# A nanobody against muconolactone delta-isomerase

The target is muconolactone delta-isomerase from the Terrabacteria group.

Target sequence: MKDFVVTITTTIPDGTDPAEVDRRRAAEHERAKELAASGHLYRIWRPAGEKRSIGIWRGEDERDLRENVLGTLPLWPWMHAEIVELEAHPNDPVLNQW

Starting nanobody, numbered sequentially rather than by an antibody scheme: QVQLQESGGGLVQAGGSLRLSCTASGRTSSVYIMGWFRQAPGKEREFVATVWLTVDLTDYADSVKGRFTISRDNAKNTVYLQMNSLKPEDTAVYYCAAFKGANIKSASDVDYWGQGTQVTVSS

Modelled complex:
Amino acid sequence: MKDFVVTITTTIPDGTDPAEVDRRRAAEHERAKELAASGHLYRIWRPAGEKRSIGIWRGEDERDLRENVLGTLPLWPWMHAEIVELEAHPNDPVLNQW
Amino acid sequence: QVQLQESGGGLVQAGGSLRLSCTASGRTSSVYIMGWFRQAPGKEREFVATVWLTVDLTDYADSVKGRFTISRDNAKNTVYLQMNSLKPEDTAVYYCAAFKGANIKSASDVDYWGQGTQVTVSS
Repeated sequence: MKDFVVTITTTIPDGTDPAEVDRRRAAEHERAKELAASGHLYRIWRPAGEKRSIGIWRGEDERDLRENVLGTLPLWPWMHAEIVELEAHPNDPVLNQW
Repeated sequence: QVQLQESGGGLVQAGGSLRLSCTASGRTSSVYIMGWFRQAPGKEREFVATVWLTVDLTDYADSVKGRFTISRDNAKNTVYLQMNSLKPEDTAVYYCAAFKGANIKSASDVDYWGQGTQVTVSS
């Protein structure tokens, strides 16, 4: 699998029942656990003080990541994702055994 | 690549109940959501209910909330639609639907369809 930086902004439609939002967030949490267990979600953060997320995700390519990984998140219909494929950097501490 | 087989349709009196079943076969590992649409004569297919197969999330059309319950049995690759308090306006062909992703806005988002099963509710 390849590594990707994924930035996700979630926009909840106006007038959505708060209880429905809560149900979908709980389902999102459970789906994220499954995706972490399968190796597709490695880590995820929020920029400090912001509501969007930045994470390291894994898939075969960007299409696979959108369709078969991110596209299976309960909140996906409300999400916009920016995806950047990563490649090895010569100064990676892992590659340099630092 | 995914085949869907419905069963359980039939004729029932108003106020009665029916349970529809849909079994998926083939390459089902990419299916995350299953559900039901229905089509009355002269109308377009309309959303009825969906259930996520791996997480606890269901959705219903407003017209069926409180009367219909969707459920799943993952060991059998089967989803069920329990239809209670049936009304004549529930008369339609009910289609099983399967989705590869979470974008479920209309019938055009369905990746796989079943052949349909007739439900007729008499007065």

All structures and binding effects described here come from computation, not from experiment.

## CDR3 beside the target's Trp76

The first step puts isoleucine in place of the binder's Asn103, a CDR3 residue that only grazes the target's Trp76 and Pro77. Predicted binding is stronger, and Ile103 enters the working design. The new side chain rests against Trp76, probably because a branched hydrocarbon suits an indole ring better than a polar amide does.

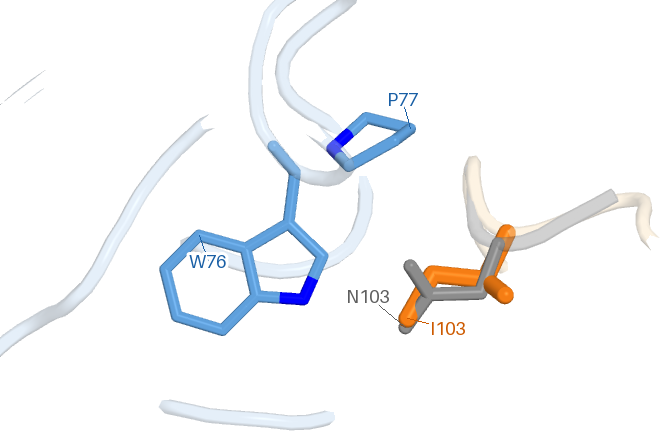
Isoleucine in place of Asn103 near the target's Trp76 and Pro77, with the old side chain gray, the new one orange and target residues blue. Here and below, any dashes link polar atoms that lie close in one sampled model; the text goes by what most predictions agree on, which may be fewer bonds.

## CDR2 and its neighboring loops

Next come isoleucine in place of Val55 and lysine in place of Leu57, both in CDR2. The valine lies against Ala27, Glu30 and Arg31 of a target helix, and the leucine against the target's Arg24, Ala27 and Pro74. Predicted binding is much weaker, with no reliable placement of the nanobody. A positive charge near Arg24 or extra bulk against the helix could be responsible.

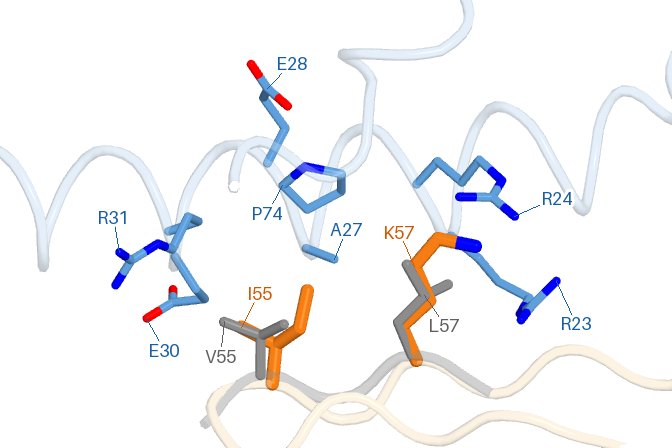
Ile55 and Lys57 overlaid on the earlier pose, near target residues including Arg24, Ala27 and Arg31.

Phenylalanine in place of Trp52, which sits on the target's Thr72 and Pro74, is then paired with arginine in place of Val55 on the helix. The pair is predicted to be very harmful, and no convincing complex forms. A smaller ring may cover the proline less well, and arginine may be repelled by the target's Arg31.

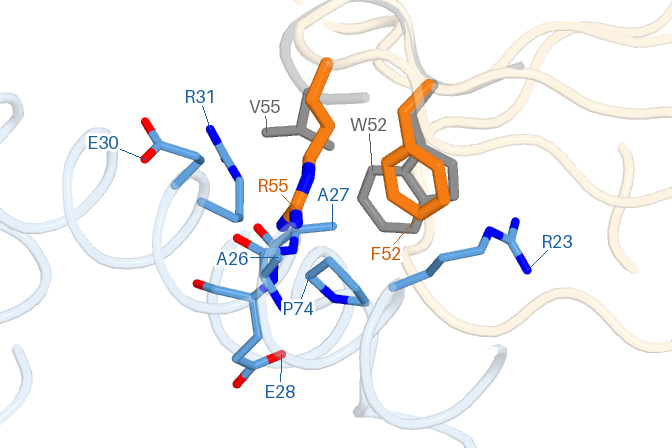
Phe52 and Arg55 overlaid on the earlier pose, near target residues including Glu30, Arg31 and Pro74.

The following step has histidine in place of Thr54, which hydrogen-bonds to the target's Glu34, and serine in place of CDR3's Ala102, which makes a backbone-to-backbone hydrogen bond with the target's Gly71. The variant is predicted to bind far more weakly, and its pose is uncertain. Serine keeps the same backbone groups, so losing the threonine is the easier explanation, though neither mutation is isolated.

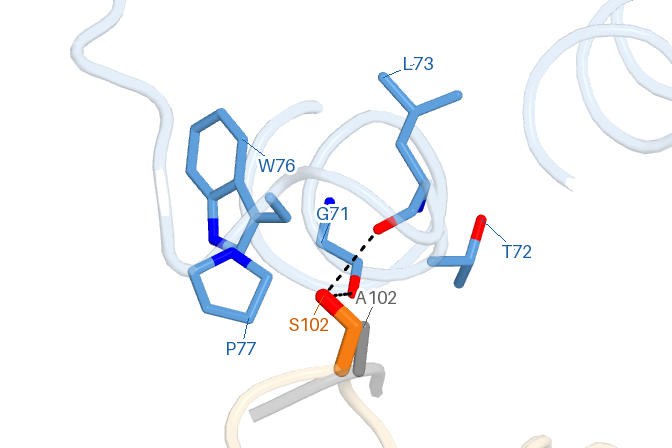
Serine in place of Ala102, near the target's Gly71, Thr72, Leu73, Trp76 and Pro77.

CDR1's Tyr32 leans on the target's Arg31 and Thr72. Phenylalanine goes in its place, along with isoleucine in place of Leu57, the residue against Arg24, Ala27 and Pro74. Together they are predicted to be very harmful, leaving no dependable pose. The missing hydroxyl or the shifted branch point might matter, but the contacts cannot say which.

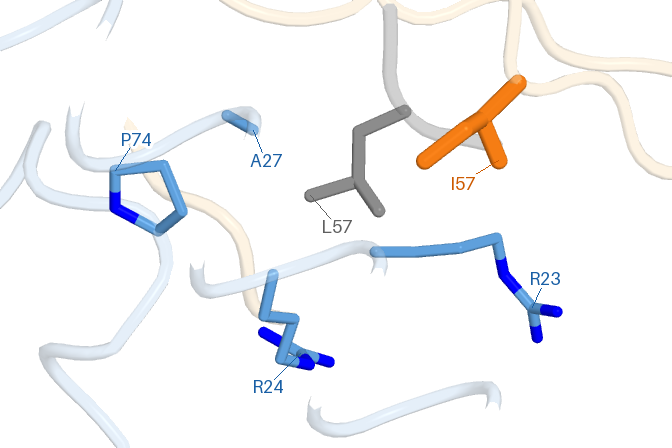
Isoleucine in place of Leu57, near the target's Arg23, Arg24, Ala27 and Pro74.

Tyrosine in place of CDR2's Asp56 changes a residue that just brushes the target's Ala27. Predicted binding is much weaker, and the complex is no longer well defined. So slight a contact does not explain this; perhaps the aspartate helps shape the loop in this design.

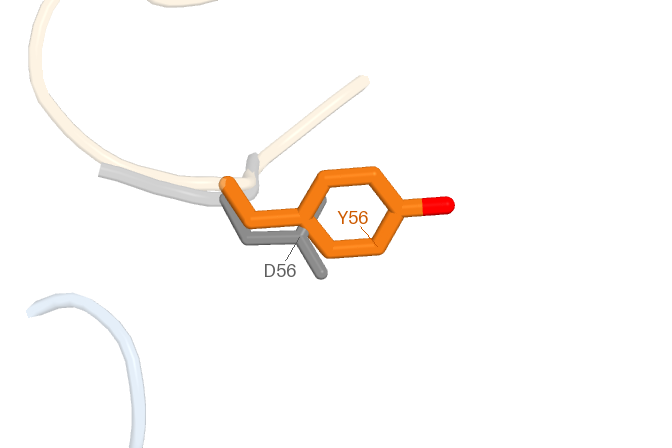
Tyrosine in place of Asp56, with no target residue close enough to draw.

## The CDR1 and CDR3 side of the site

Methionine in place of Gly101 adds a side chain where CDR3 hardly meets the target's Gly71. The mutation is predicted to be harmless, with binding about unchanged, and is not kept. Methionine does reach the target's Glu67 and Gly71, so there appears to be room, although filling it brings no clear gain here.

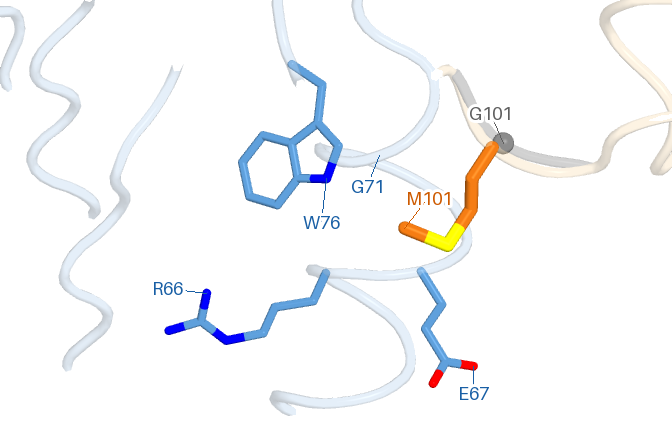
Methionine in place of Gly101, near the target's Arg66, Glu67, Gly71 and Trp76.

Lysine in place of Tyr32 removes the ring that rests on the target's Arg31 and Thr72. This is predicted to be very harmful, and the nanobody finds no clear position. In this background, lost ring packing and a positive charge beside Arg31 may be more than the other contacts can offset.

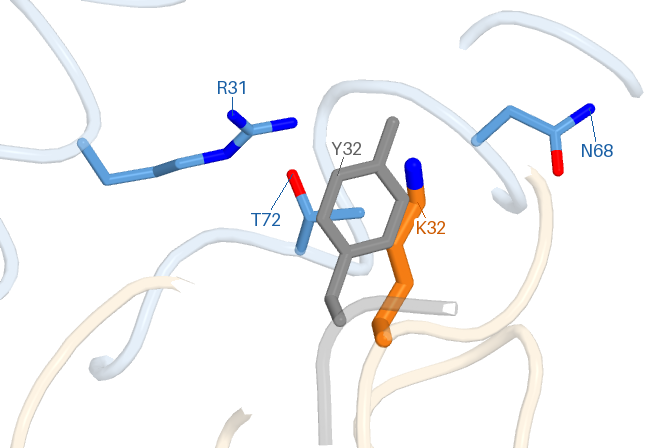
Lysine in place of Tyr32, near the target's Arg31, Asn68 and Thr72.

One step combines serine in place of Thr54, the partner of the target's Glu34, with tyrosine in place of Gly101, at the fringe of Gly71. Predicted binding is far weaker, without a trustworthy pose. Serine retains a hydroxyl but may hold it less firmly, while a rigid ring may not fit where flexible methionine does.

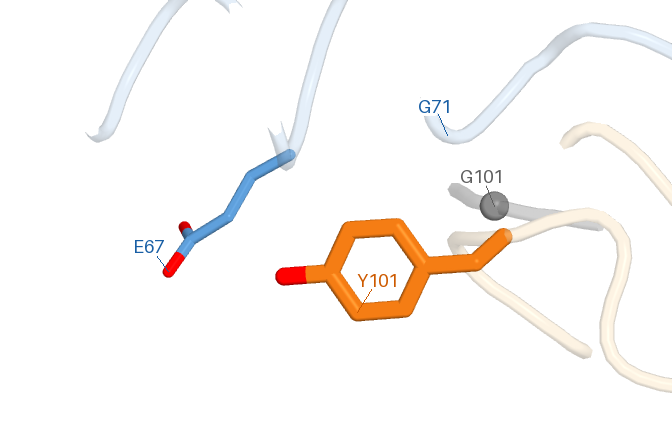
Tyrosine in place of Gly101, near the target's Glu67 and Gly71.

## Along CDR2 and the helix it faces

Leucine in place of Asp56 revisits the glancing contact with the target's Ala27. The mutation is predicted to be very harmful and yields no settled complex. As with tyrosine, the contacts offer no explanation, and an effect on the loop itself remains a guess.

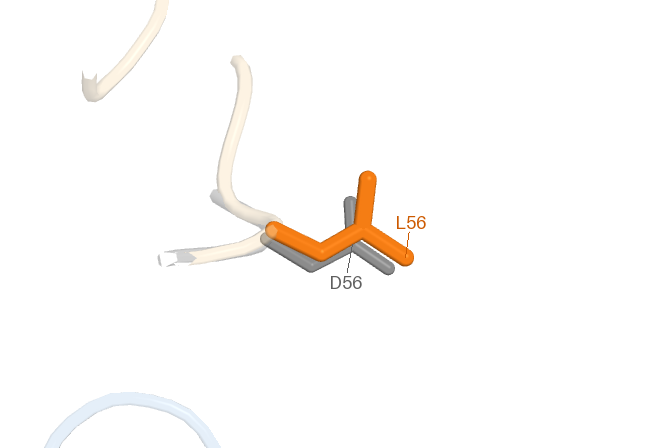
Leucine in place of Asp56, with no target residue close enough to draw.

Phenylalanine in place of Tyr32 now accompanies arginine in place of Trp52. Both original rings touch the target's Thr72, with the tyrosine also on Arg31 and the tryptophan on Pro74. Much weaker binding is predicted, with no credible pose. Trading a broad ring for a charged chain probably suits the proline poorly, although the phenylalanine may contribute.

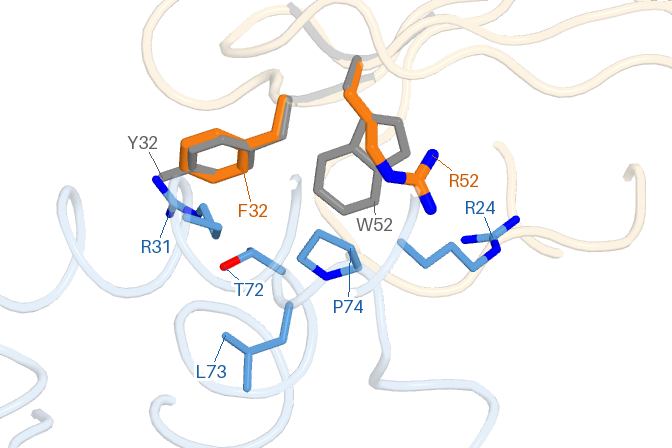
Phe32 and Arg52 overlaid on the earlier pose, near target residues including Arg31, Thr72 and Pro74.

Further along CDR2 come arginine in place of Thr58 and glutamine in place of Asp59. The threonine's backbone hydrogen-bonds to the target's Arg23, and the aspartate forms a salt bridge with Arg24 while lying near the like-charged Glu20. The pair is predicted to be very harmful, and the placement becomes unreliable. Removing an acid and adding a base beside the target's arginines probably outweighs any relief near Glu20.

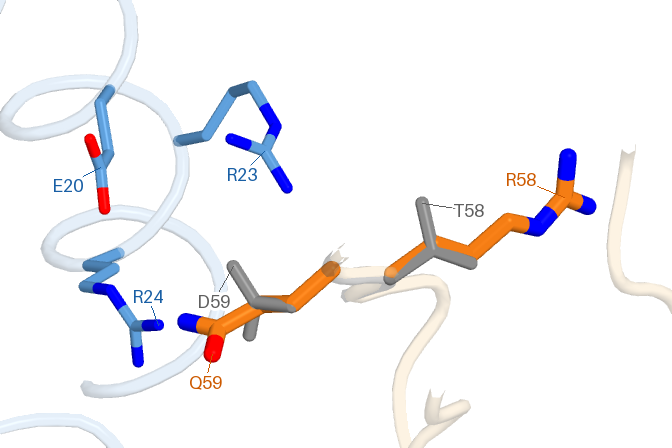
Arg58 and Gln59 overlaid on the earlier pose, near the target's Glu20, Arg23 and Arg24.

Aspartate in place of Val55 alters the contact with the target's Ala27, Glu30 and Arg31. Predicted binding is far weaker, and no firm pose emerges. This single mutation suggests that the spot favors nonpolar packing: a carboxylate would have to shed water and sit near Glu30, whatever Arg31 might offer.

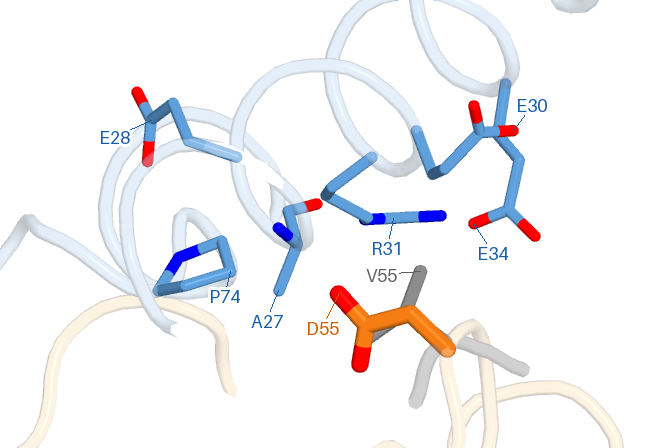
Asp55 overlaid on the earlier pose, near target residues including Ala27, Glu30 and Arg31.

Asparagine in place of the same helix-facing Val55 is combined with tyrosine in place of Asp56, which skims Ala27. The combination is predicted to be very harmful, again without a definite complex. Tyr56 alone is already costly in this background, so little can be concluded about asparagine.

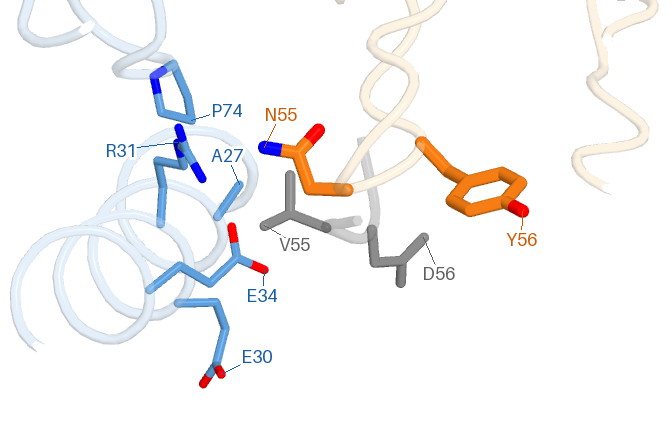
Asn55 and Tyr56, with the target's Ala27, Glu30, Arg31, Glu34 and Pro74.

## Around the target's Gly71 and Thr72

Two earlier mutations now come together: lysine in place of Tyr32, which lies on the target's Arg31 and Thr72, and methionine in place of Gly101, which scarcely reaches Gly71. The pair is predicted to be helpful, and both join the working design.

Lys32 keeps the Thr72 contact despite sitting near the like-charged Arg31, and Met101 lies against Glu67, Gly71 and Trp76. The binder's Ile104 gains a contact with the target's Pro77, while Val55 loses Ala27 and Ile103 loses Trp76. Neither mutation helps alone, so the benefit belongs to the combination. Perhaps removing the ring lets the loops settle differently, with methionine supplying packing that lysine alone lacks.

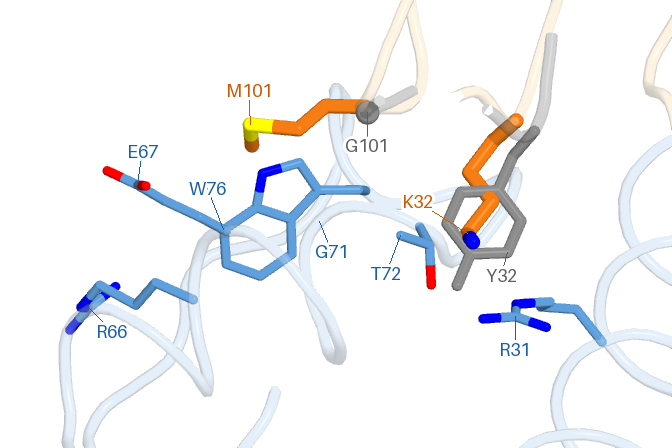
Lys32 and Met101, near target residues including Arg31, Glu67, Gly71, Thr72 and Trp76.

## The CDR2 turn and the base of CDR3

In the new working design, the backbone of Asp56 hydrogen-bonds to the target's Glu30. Tyrosine in place of Asp56 is this time predicted to be harmless, with about the same binding, and is not kept. The hydrogen bond disappears, and the tyrosine only grazes Ala27. The rearranged interface may depend less on the aspartate than the earlier one.

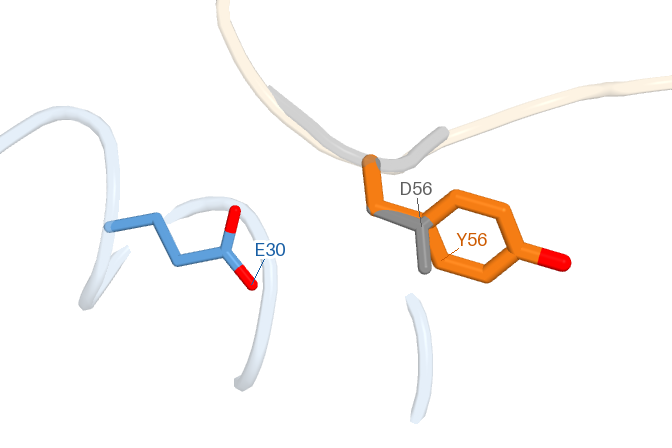
Tyrosine in place of Asp56, near the target's Glu30.

Tyrosine in place of Asp56, the residue bonded to Glu30, is next joined by lysine in place of CDR3's Asp109, which has no lasting contact with the target. Predicted binding is stronger, and the working design takes both mutations.

Tyr56 again just brushes Ala27, and Lys109 makes no steady contact either. However, the binder's Ile104 now meets the target's Arg24, while Lys105 comes near that same positive charge. Since tyrosine alone changes little, the lysine seems to make the difference, possibly by repositioning CDR3, though it is not tried without Tyr56.

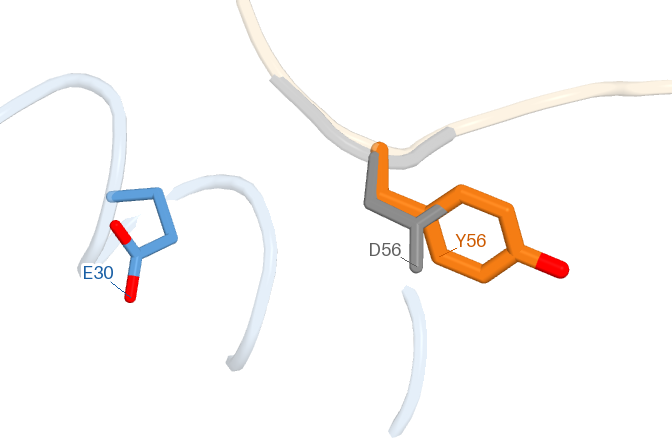
Tyrosine in place of Asp56, shown with the target's Glu30.

Proline in place of Thr54, still bonded to the target's Glu34, comes with isoleucine in place of Leu57, now resting on Ala27. Predicted binding is much weaker, and the pose is unresolved. Proline cannot donate a hydrogen bond and constrains the backbone, but the isoleucine may share the blame.

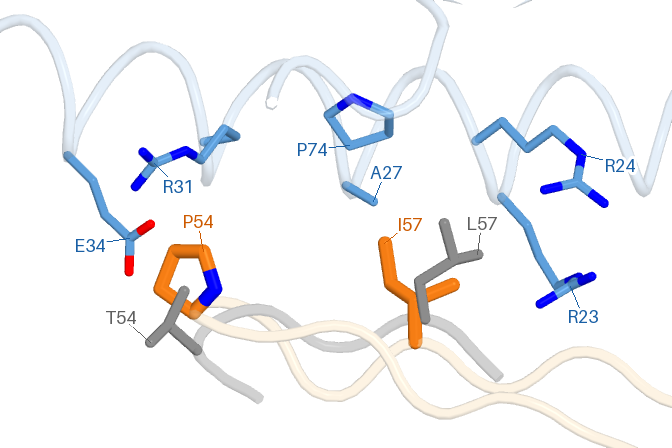
Pro54 and Ile57 overlaid on the earlier pose, near target residues including Arg24, Ala27 and Glu34.

Valine in place of Thr54 keeps the shape of Glu34's partner while exchanging its hydroxyl for a methyl. The mutation is predicted to be very harmful, with no reliable complex. So small a change points to the hydrogen bond as important, and the earlier serine variant leaves open whether a hydroxyl alone would suffice.

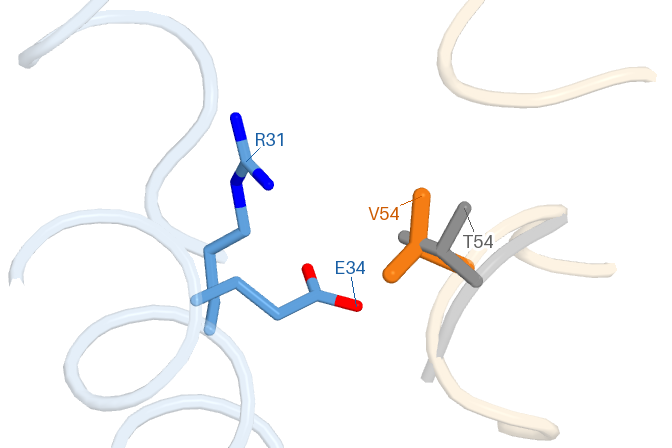
Val54 overlaid on the earlier pose, near the target's Arg31 and Glu34.

## The whole interface

The best design carries Lys32, Tyr56, Met101, Ile103 and Lys109. Its predicted binding is much stronger than the starting nanobody's, and its interface is modelled with confidence.

Final sequence: QVQLQESGGGLVQAGGSLRLSCTASGRTSSVKIMGWFRQAPGKEREFVATVWLTVYLTDYADSVKGRFTISRDNAKNTVYLQMNSLKPEDTAVYYCAAFKMAIIKSASKVDYWGQGTQVTVSS

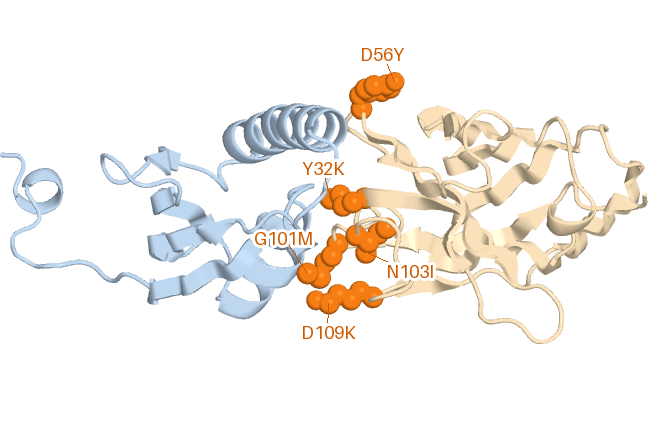
The final complex, with the target pale blue, the binder pale orange and side chains that differ from the start as orange spheres.

The predictions favor a CDR2 that keeps Thr54 bonded to the target's Glu34 and a compact, nonpolar Val55 against Glu30 and Arg31. They also favor retaining Trp52 over Thr72 and Pro74, Leu57 on Ala27, Thr58's backbone bond to Arg23, and an acidic Asp59 beside Arg23 and Arg24, although these positions are only changed in pairs.

In CDR3, the favored arrangement is largely nonpolar: Met101 against the target's Glu67 and Gly71, a small Ala102 bonded through its backbone to Gly71 and touching Pro74 and Pro77, and Ile104 against Arg24, Pro77 and Trp78.

The models argue against removing the hydroxyl at binder position 54, placing an acid at 55, or making CDR2 more positive near the target's arginines. Context matters too: Lys32 is favored only alongside Met101, and Tyr56 is tolerated only once that pair is present, giving a predicted gain when Lys109 accompanies it.